The target is glucose/ribitol dehydrogenase from Pentapetalae.

Target sequence: MLCSVMVRLVGSVSSRIPITQNSCLHSRRLLTSRPSTGTSNNGVVGTTTCVLRRGSSSIHTFKAKAMRREDGERRFPPQHQDGQPGKEYLMDPLPIFSDPNYKPTNKLQGKVALVIGGDSGIGRAVCYSFAKEGATIAFTYVKDVEDIDAKYTLEIINDAKISNAGDPIAIPTDVRYDKNCKDVVDKVVATYGRIDVLVNNAAVQYETYTLDDITEERLERIFRTNIFSHFFMTRHAVKHMKPGSSIINTTSALGFSGSPKLIDYASTKGAIVNFTKSLAIFLVDKGIRVNGVAPGPIWTPLEAASLNDDDIATFGSEVPMNRAAQPVEIAPSYVFLASKDSSYYTGTFLHPDGGELDNAIPSVNNNNTINP

Starting binder sequence: GYLYINEKGELKLIENVEQAEDFAVELTRVIHKNGGFDTEDSKEAIKLILEVREELKEEEAAQ

The predicted pose of the binder on its target:
């Protein structure tokens, strides 16, 4: 069934004026939605949305439509966002974080999971899938920039959680700094008393066209976000993690191979690979397993906020499966690594990369060599 | 303030930044339930609510 949203902007009038559906319709002109494109049987359903601007008698209306079911010749529409972190609610199409046919089996019942960068992308799908499996969820996000995405992730966790799971919390924080990471851990422990699963997943990404693009300032930002945060979160969280706990680090196929467009990003992902291996050995006597997930091209806000429109149009064509994956396809790797199903896994990596790493085909025209 | 009617037909008020963000979440949920693809109408709705959110931020900062 298609849903519709109606927006009404009431002008700035006396606070004593009742705000009702009838008073909006009575005092306003409705702008009808335009017809669907008329180009196909896309299942587009038009609805009238009335928007009443503050301090105005004018009605500004728009129509939210159901999307086309199939438009299938393009990988993704051209789009770009100016800066990191990316915003998932602005993407077209929205990343897919859930599978309606998924059948949970309570693999994480009674566990407390802390997901760093859990408001969007892979982190959102992980939070959702963990909640479906019975975990209590805490996640971090970047204040202001990611507030809308964090609110939606709270909503989907609450819809997914089982009855005896704790209420989720969203923690606005800047994980580039050790003190802030300590404060996150302290809040989670004060709220739930434990941490059973730590997912280190926050990242930023910037394209490189010349080596001068990699300034000291950019390099510090990307290393603090992508790798220092793993060190900071881990050293504080481990103090509260019991035998049978799991740490899961998001790296990348680029942690195992190079990319001329993503030199600093790939370097941070390579650092996560060795961090994961070393930490696994260090923590084995504590009964804490440490593993990684190395995704290929996944449709996420990271990509929309870093790739140009041409790269978006062909995103995912470079891997043997010849498509990008959706976050919903990656989250099962994290459920597996968080659960008893992976009891003999530590210091290793799952590679949901569409065949990229071990069967790589040449990327589409990788002649964008650095040319000073 | 600003008003909208949600997918359940309930009248919702937008008087602060948080309530503007609640509308953006509502819109995101509706788009997701309908296959996750934006339309020109949904793009216009997102643009409008971002403008409203920025206006409300300025009003809160001026207090």
């Amino acid at each position: 069934m298609l849903c519709s949203v109606m927006v009404r902007l009431v002008g700035s009038v006396s606070s004593r004026i009742p705000i009702t559906q009838n008073s909006c319709l009575h005092s306003r002109r409705l702008l009808t939605s335009r017809p669907s494109t008329g180009t196909s049987n896309n299942g587009v359903v038009g609805t009238t949305t009335c928007v009443l601007r503050r301090g105005s008698s004018s009605i500004h209306t728009f129509k939210a439509k159901a999307m086309r079911r199939e438009d299938g010749e393009r990988r993704f529409p051209p789009q770009h966002q100016d800066g990191q972190p990316g915003k998932e609610y602005l993407m077209d199409p929205l990343p897919i974080f859930s599978d309606p046919n998924y059948k949970p089996t309570n693999k994480l019942q009674g566990k407390v999971a802390l997901v760093i960068g859990g408001d969007s992308g892979i982190g959102r799908a992980v939070c959702y899938s963990f909640a479906k499996e019975g975990a209590t969820i805490a996640f971090t996000y970047v204040k202001d920039v990611e507030d809308i995405d964090a609110k939606y992730t709270l909503e989907i966790i609450n819809d997914a959680k089982i009855s005896n799971a704790g209420d989720p919390i969203a923690i606005p924080t800047d994980v580039r700094y050790d003190k802030n990471c300590k404060d996150v851990v302290d809040k989670v422990v004060a709220t739930y008393g434990r941490i059973d699963v730590l997912v280190n997943n926050a990242a930023v990404q910037y394209e490189t066209y010349t080596l001068d693009d990699i300034t000291e300032e950019r390099l510090e930002r990307i290393f603090r976000t992508n790798i220092f945060s793993h060190f900071f979160m881990t050293r504080h969280a481990v103090k509260h993690m019991k035998p049978g706990s799991s740490i899961i680090n998001t790296t990348s196929a680029l942690g195992f191979s190079g990319s001329p467009k993503l030199i600093d990003y790939a370097s941070t992902k390579g650092a996560i690979v060795n961090f994961t291996k070393s930490l696994a050995i260090f923590l084995v006597d504590k009964g804490i397993r440490v593993n990684g997930v190395a995704p290929g091209p996944i449709w996420t806000p990271l990509e929309a906020a870093s790739l140009n429109d041409d790269d978006i149009a062909t995103f995912g064509s470079e891997v043997p499966m010849n498509r990008a994956a959706q976050p919903v396809e990656i989250a099962p790797s994290y459920v597996f690594l968080a659960s008893k199903d992976s009891s003999y896994y530590t210091g290793t990596f799952l590679h949901p990369d569409g065949g990229e790493l071990d069967n790589a085909i040449p990327s589409v025209n990788n002649n964008n060599t650095i040319n000073p | 303030g600003y008003l909208y009617i949600n997918e359940k037909g309930e009248l919702k008020l937008i008087e602060n930044v948080e309530q503007a963000e609640d509308f953006a979440v509502e819109l995101t949920r509706v788009i997701h339930k309908n296959g996750g693809f934006d339309t020109e109408d949904s793009k216009e709705a997102i643009k409008l609510i971002l403008e409203v959110r920025e206006e409300l931020k300025e009003e809160e900062a001026a207090q």

All structures and outcomes here come from comparing computed models of the complex, not from measurement.

## Leu27 to Ala

Leu27, in the binder's first helix, has no steady contact with the target. Does changing it to Ala improve the fit?

Prediction: No, binding worsens.

The mutant cannot be placed reliably on the target, so it offers no contacts to interpret. The larger side chain may help support the binder's own fold. The starting design remains the parent, the best design so far and the basis of the next mutant.

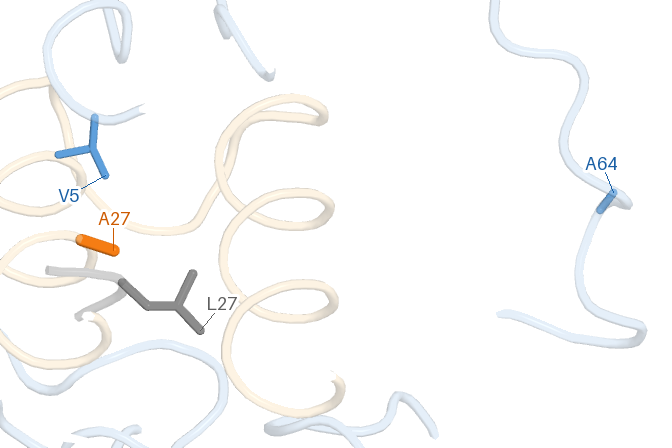
Leu27 to Ala, with the old side chain in gray, the new one in orange, and target Val5 and Ala64 in blue. Here and below, any dashes link polar atoms that lie close in one sampled model; the text follows the consensus of the predictions, so the two can differ.

## Ala45 to Ser

Ala45, in the binder's second helix, rests against target Phe62. Does Ser here make a weaker binder?

Prediction: Not weaker, just about equivalent.

Ser45 only grazes target Val7. As the pose shifts, binder Leu3 and Ile5 lose their backbone hydrogen bonds to target Arg8 and Met6, while binder Arg53 meets target Ile148. The changes may offset one another, and the parent keeps Ala45.

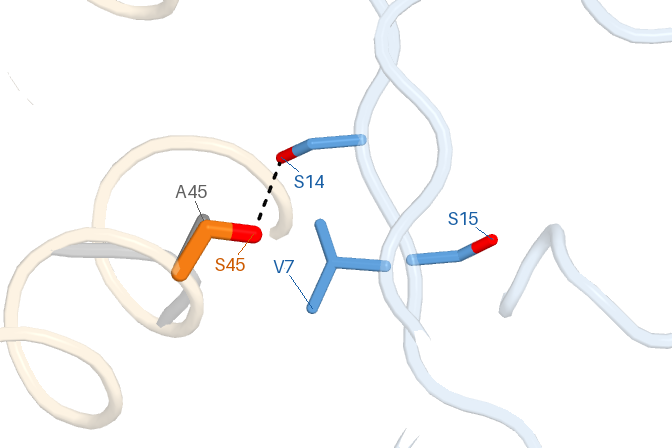
Ala45 to Ser, with the old binder laid onto the new pose and target Val7, Ser14 and Ser15 shown.

## Leu3 to Ser

Leu3, in the binder's first strand, pairs its backbone with target Arg8 and touches target Arg8, Val10 and Ile19. Suppose we can only afford mutants that improve binding. Does Leu3 to Ser qualify?

Prediction: It qualifies; binding goes up.

Ser3 pairs its backbone with target Arg53 instead. The pose shifts and some packing disappears, including that of binder Tyr4 against target Val7. A small polar residue may let the strand settle differently, though the contacts do not clearly explain the gain. This mutant becomes the parent.

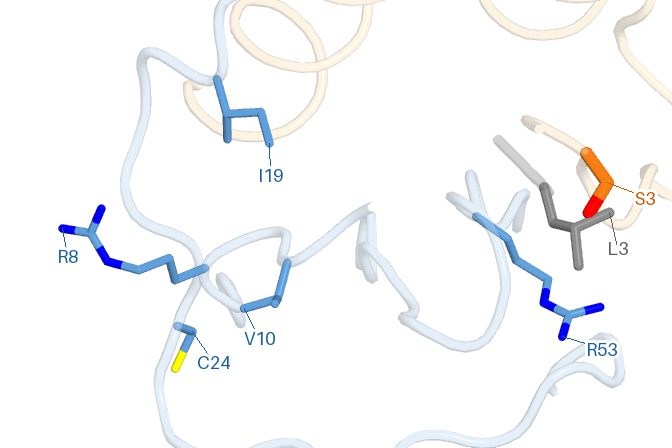
Leu3 to Ser, with target Arg8, Val10, Ile19 and Arg53.

## Asn34 to Tyr

Asn34, late in the binder's first helix, lies against target Lys65. How does a Tyr mutant fare compared with the parent?

Prediction: It fares worse.

No dependable bound arrangement emerges. The bulky ring may be hard to accommodate in this parent, but there are no contacts to confirm that. Asn34 stays.

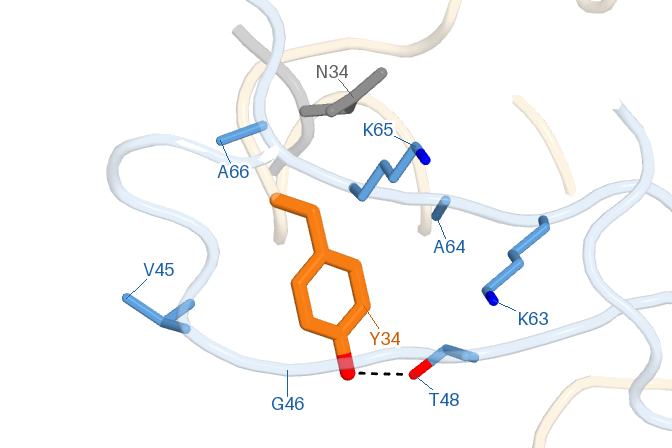
Asn34 to Tyr, with target Lys63, Ala64 and Lys65 among the residues shown.

## Ile46 to Met

Ile46, in the binder's second helix, sits against target Tyr89. Does Met make the binder stick better?

Prediction: Yes, it improves binding greatly.

Met46 touches the same tyrosine, but the pose adjusts: binder Thr28 now meets target Tyr89 and Leu94, and binder Arg29 regains contact with target Tyr152. Flexible, unbranched Met plausibly fits the aromatic ring in a way that lets the first helix close in. The mutation is carried forward.

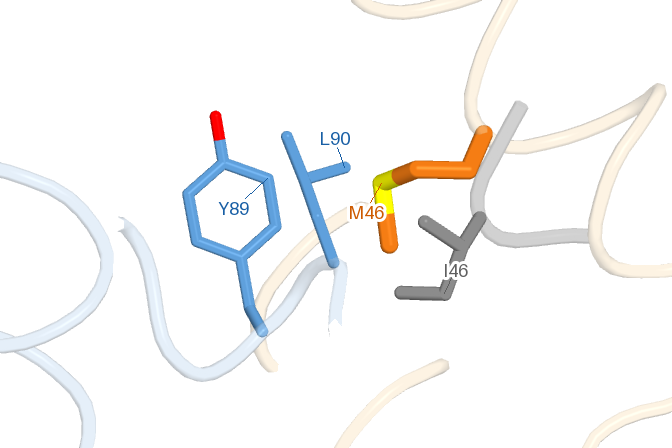
Ile46 to Met, with target Tyr89 and Leu90.

## Asn6 to Tyr

Asn6, in the binder's first strand, just brushes target Thr49. Does Tyr improve complementarity at the interface?

Prediction: No, binding worsens sharply.

Tyr6 leans on target Thr48, and the shifted binder gains salt bridges to target Asp159 and Arg53. However, binder Gly1 and Ser3 lose their backbone hydrogen bonds to target Gly55 and Arg53. Making room for the ring may cost more in strand pairing than the new contacts return. The parent keeps Asn6.

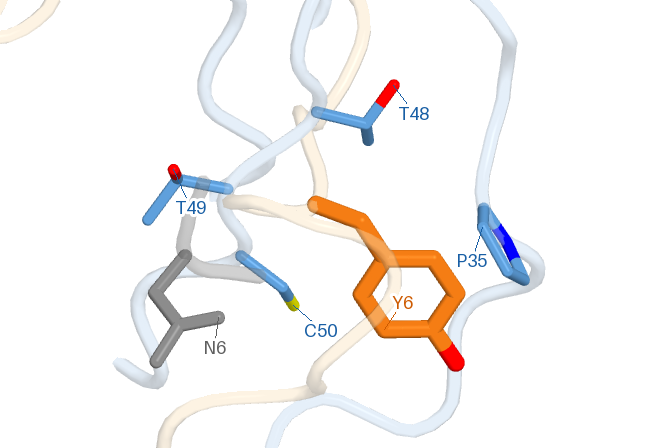
Asn6 to Tyr, with the old binder laid onto the new pose and target Thr48, Thr49 and Cys50 shown.

## Asp38 to Pro

Asp38, in the loop between the binder's helices, touches target Asp92 and forms hydrogen bonds through its backbone to target Arg69 and Asp92. Does Pro here weaken the binder?

Prediction: Not weaker; stronger, in fact.

Pro38 still rests on target Asp92, although those hydrogen bonds and some packing elsewhere are lost. Proline probably helps by stiffening the loop, and it also removes a negative charge beside an acidic target residue. Pro38 joins the parent.

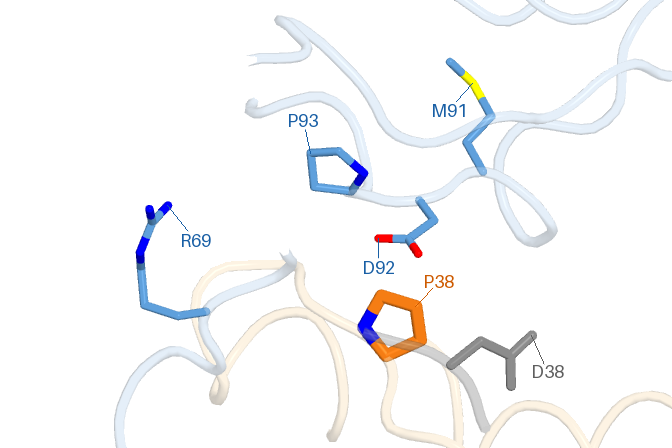
Asp38 to Pro, with target Arg69, Met91, Asp92 and Pro93.

## Asn34 to Tyr, with Pro38 and Met46

In the present parent, binder Asn34 has no steady partner on the target. If only improvements earn a place, does Tyr qualify here?

Prediction: It doesn't; binding is flat.

Tyr34 reaches target Lys63 in a shifted pose, with no evident benefit. The same mutation is unfavorable in the earlier parent, so its effect seems to depend on the rest of the binder. Asn34 is retained.

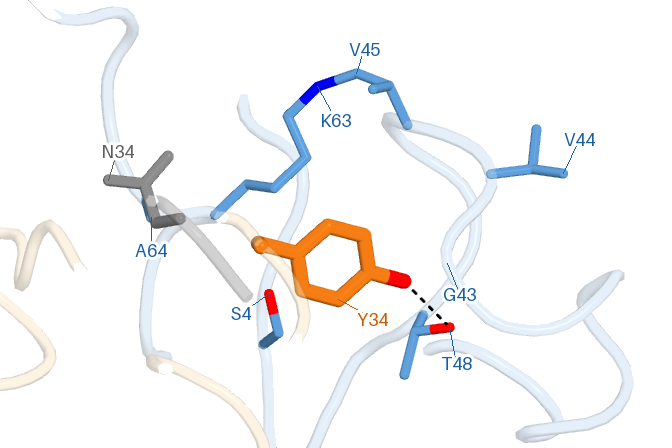
Asn34 to Tyr, with target Thr48, Lys63 and Ala64 among the residues shown.

## Tyr2 to His

Tyr2, in the binder's first strand, makes no lasting target contact in this parent. How does His compare?

Prediction: It fares about equally.

His2 only skims target Leu9, Gly11 and Ser12. Neither ring engages the target firmly, which probably explains why the exchange matters little. Tyr2 stays.

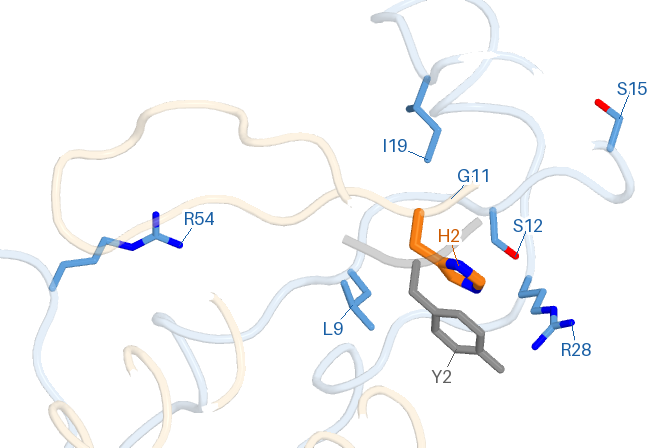
Tyr2 to His, with target Leu9, Gly11 and Ser12 among the residues shown.

## Tyr4 to Leu

Tyr4, on the same binder strand, also lacks a steady target contact. Does Leu help the binder hold on?

Prediction: No, it makes binding worse.

Leu4 settles against target Val7 and Arg8, and binder Tyr2 picks up target Leu9. These added contacts do not explain the decline; perhaps the ring at position 4 supports the binder's own structure. The parent is unchanged.

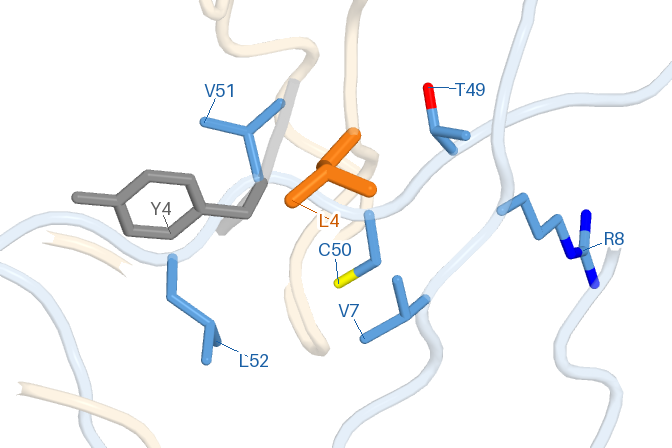
Tyr4 to Leu, with the old binder laid onto the new pose and target Val7 and Arg8 among the residues shown.

## Pro38 to Arg

Binder Pro38 lies against target Asp92. Does Arg make this loop a better match for the target?

Prediction: No, binding worsens.

Arg38 forms hydrogen bonds to the backbone of target Tyr89 and Met91 and contacts target Leu90 and Asp92, but makes no salt bridge. Meanwhile, binder His32 loses its hydrogen bonds to target Pro95 and Tyr152. Since Pro outperforms both Asp and Arg, loop shape probably matters more than charge here. Pro38 is kept.

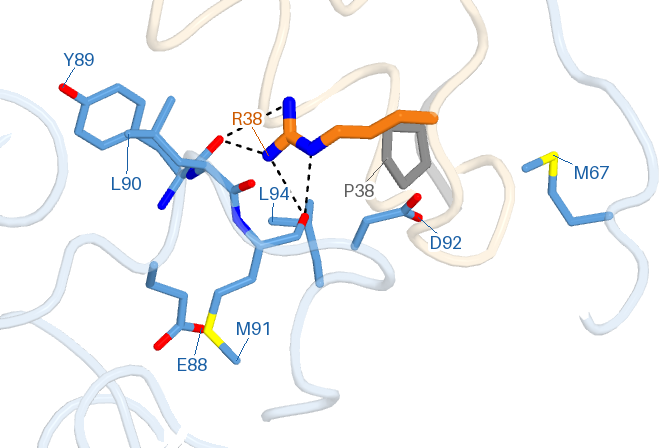
Pro38 to Arg, with target Tyr89, Leu90, Met91 and Asp92.

## Glu15 to Met

Glu15, in the loop before the binder's first helix, has no consistent contact with the target. Does Met make this a weaker binder?

Prediction: Yes, a much weaker binder.

Met15 makes only glancing contact with target Val5, and the binder adopts a different pose. Replacing a charge with a hydrophobic group may favor a poorer arrangement, but the local contacts leave the cause unclear. Glu15 remains.

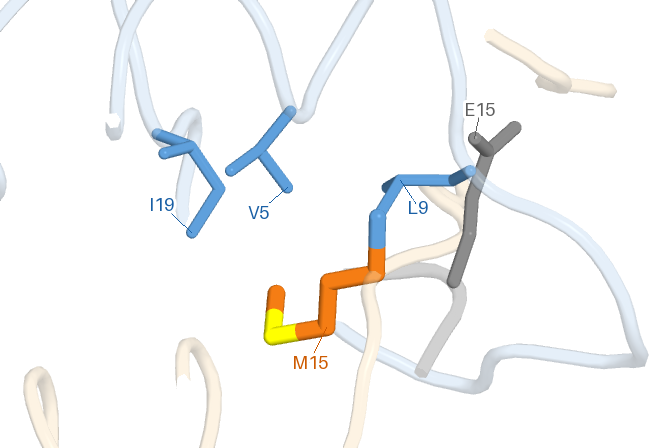
Glu15 to Met, with the old binder laid onto the new pose and target Val5, Leu9 and Ile19 shown.

## Leu27 to Val

Binder Leu27 still has no steady target partner. On a budget reserved for better binders, does Val make the cut?

Prediction: It doesn't; binding is about level.

Val27 touches target Phe62, and the binder gains contacts with target Ala64 and Lys65, but its His32 loses the hydrogen bonds to target Pro95 and Tyr152. This looks like an even trade. Val may preserve hydrophobic bulk that Ala lacks, although the two are tried in different parents. Leu27 stays.

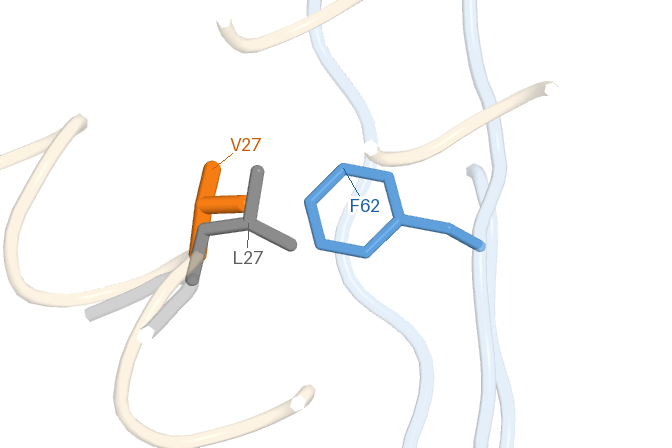
Leu27 to Val, with target Phe62.

## His32 to Arg

His32, in the binder's first helix, nestles among target Leu94, Phe97 and Tyr152, with hydrogen bonds to that tyrosine and the backbone of target Pro95. How does Arg fare in its place?

Prediction: It fares about the same.

Arg32 preserves these interactions and adds a salt bridge to target Glu88, while binder Arg53 gains one to target Asp147. Yet Arg32 also lies near target Arg124, and repulsion may cancel the gains. The parent keeps His32.

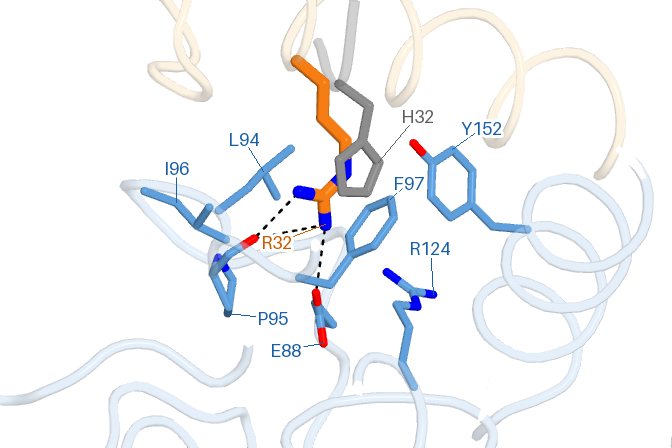
His32 to Arg, with target Glu88, Leu94, Pro95, Phe97, Arg124 and Tyr152.

## What the target wants

The best design combines Leu3 to Ser, Ile46 to Met and Asp38 to Pro, and is predicted to bind far better than the start, with a confidently modelled interface.

Final binder sequence: GYSYINEKGELKLIENVEQAEDFAVELTRVIHKNGGFPTEDSKEAMKLILEVREELKEEEAAQ

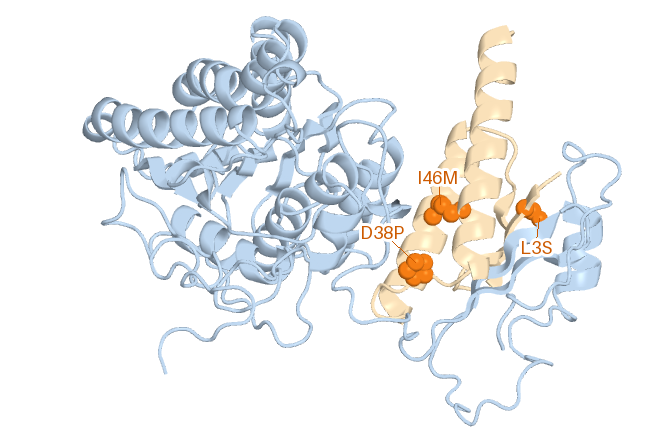
The final complex, with the target in pale blue, the binder in pale orange and side chains that differ from the start as orange spheres.

The predictions favor a first helix that lays compact side chains, binder Ala24, Val25 and Thr28, over target Ile148 and Tyr152. Complementary charges flank them: binder Glu21 and Asp22 pair with target Lys151, and binder Arg29 with target Glu155. These positions are not varied, so their roles rest on modelled contacts alone. At binder position 32, either His or Arg supplies both packing and hydrogen bonds.

Along target Tyr89 to Leu94, the favored binder places flexible, hydrophobic Met46 and neighboring Leu50 against the tyrosine, and rigid Pro38 and positive Lys43 against target Asp92. Binder Phe37 covers target Pro93, and binder Gly36 pairs its backbone with target Leu94. Ser is preferred to Leu at binder position 3, although it lies outside the final interface.

In the binder, the predictions argue against Ala27, Leu4, Arg38 and especially Tyr6 and Met15, while Tyr34 is neutral at best. They favor care even with residues that scarcely meet the target, and they do not reward extra contacts for their own sake.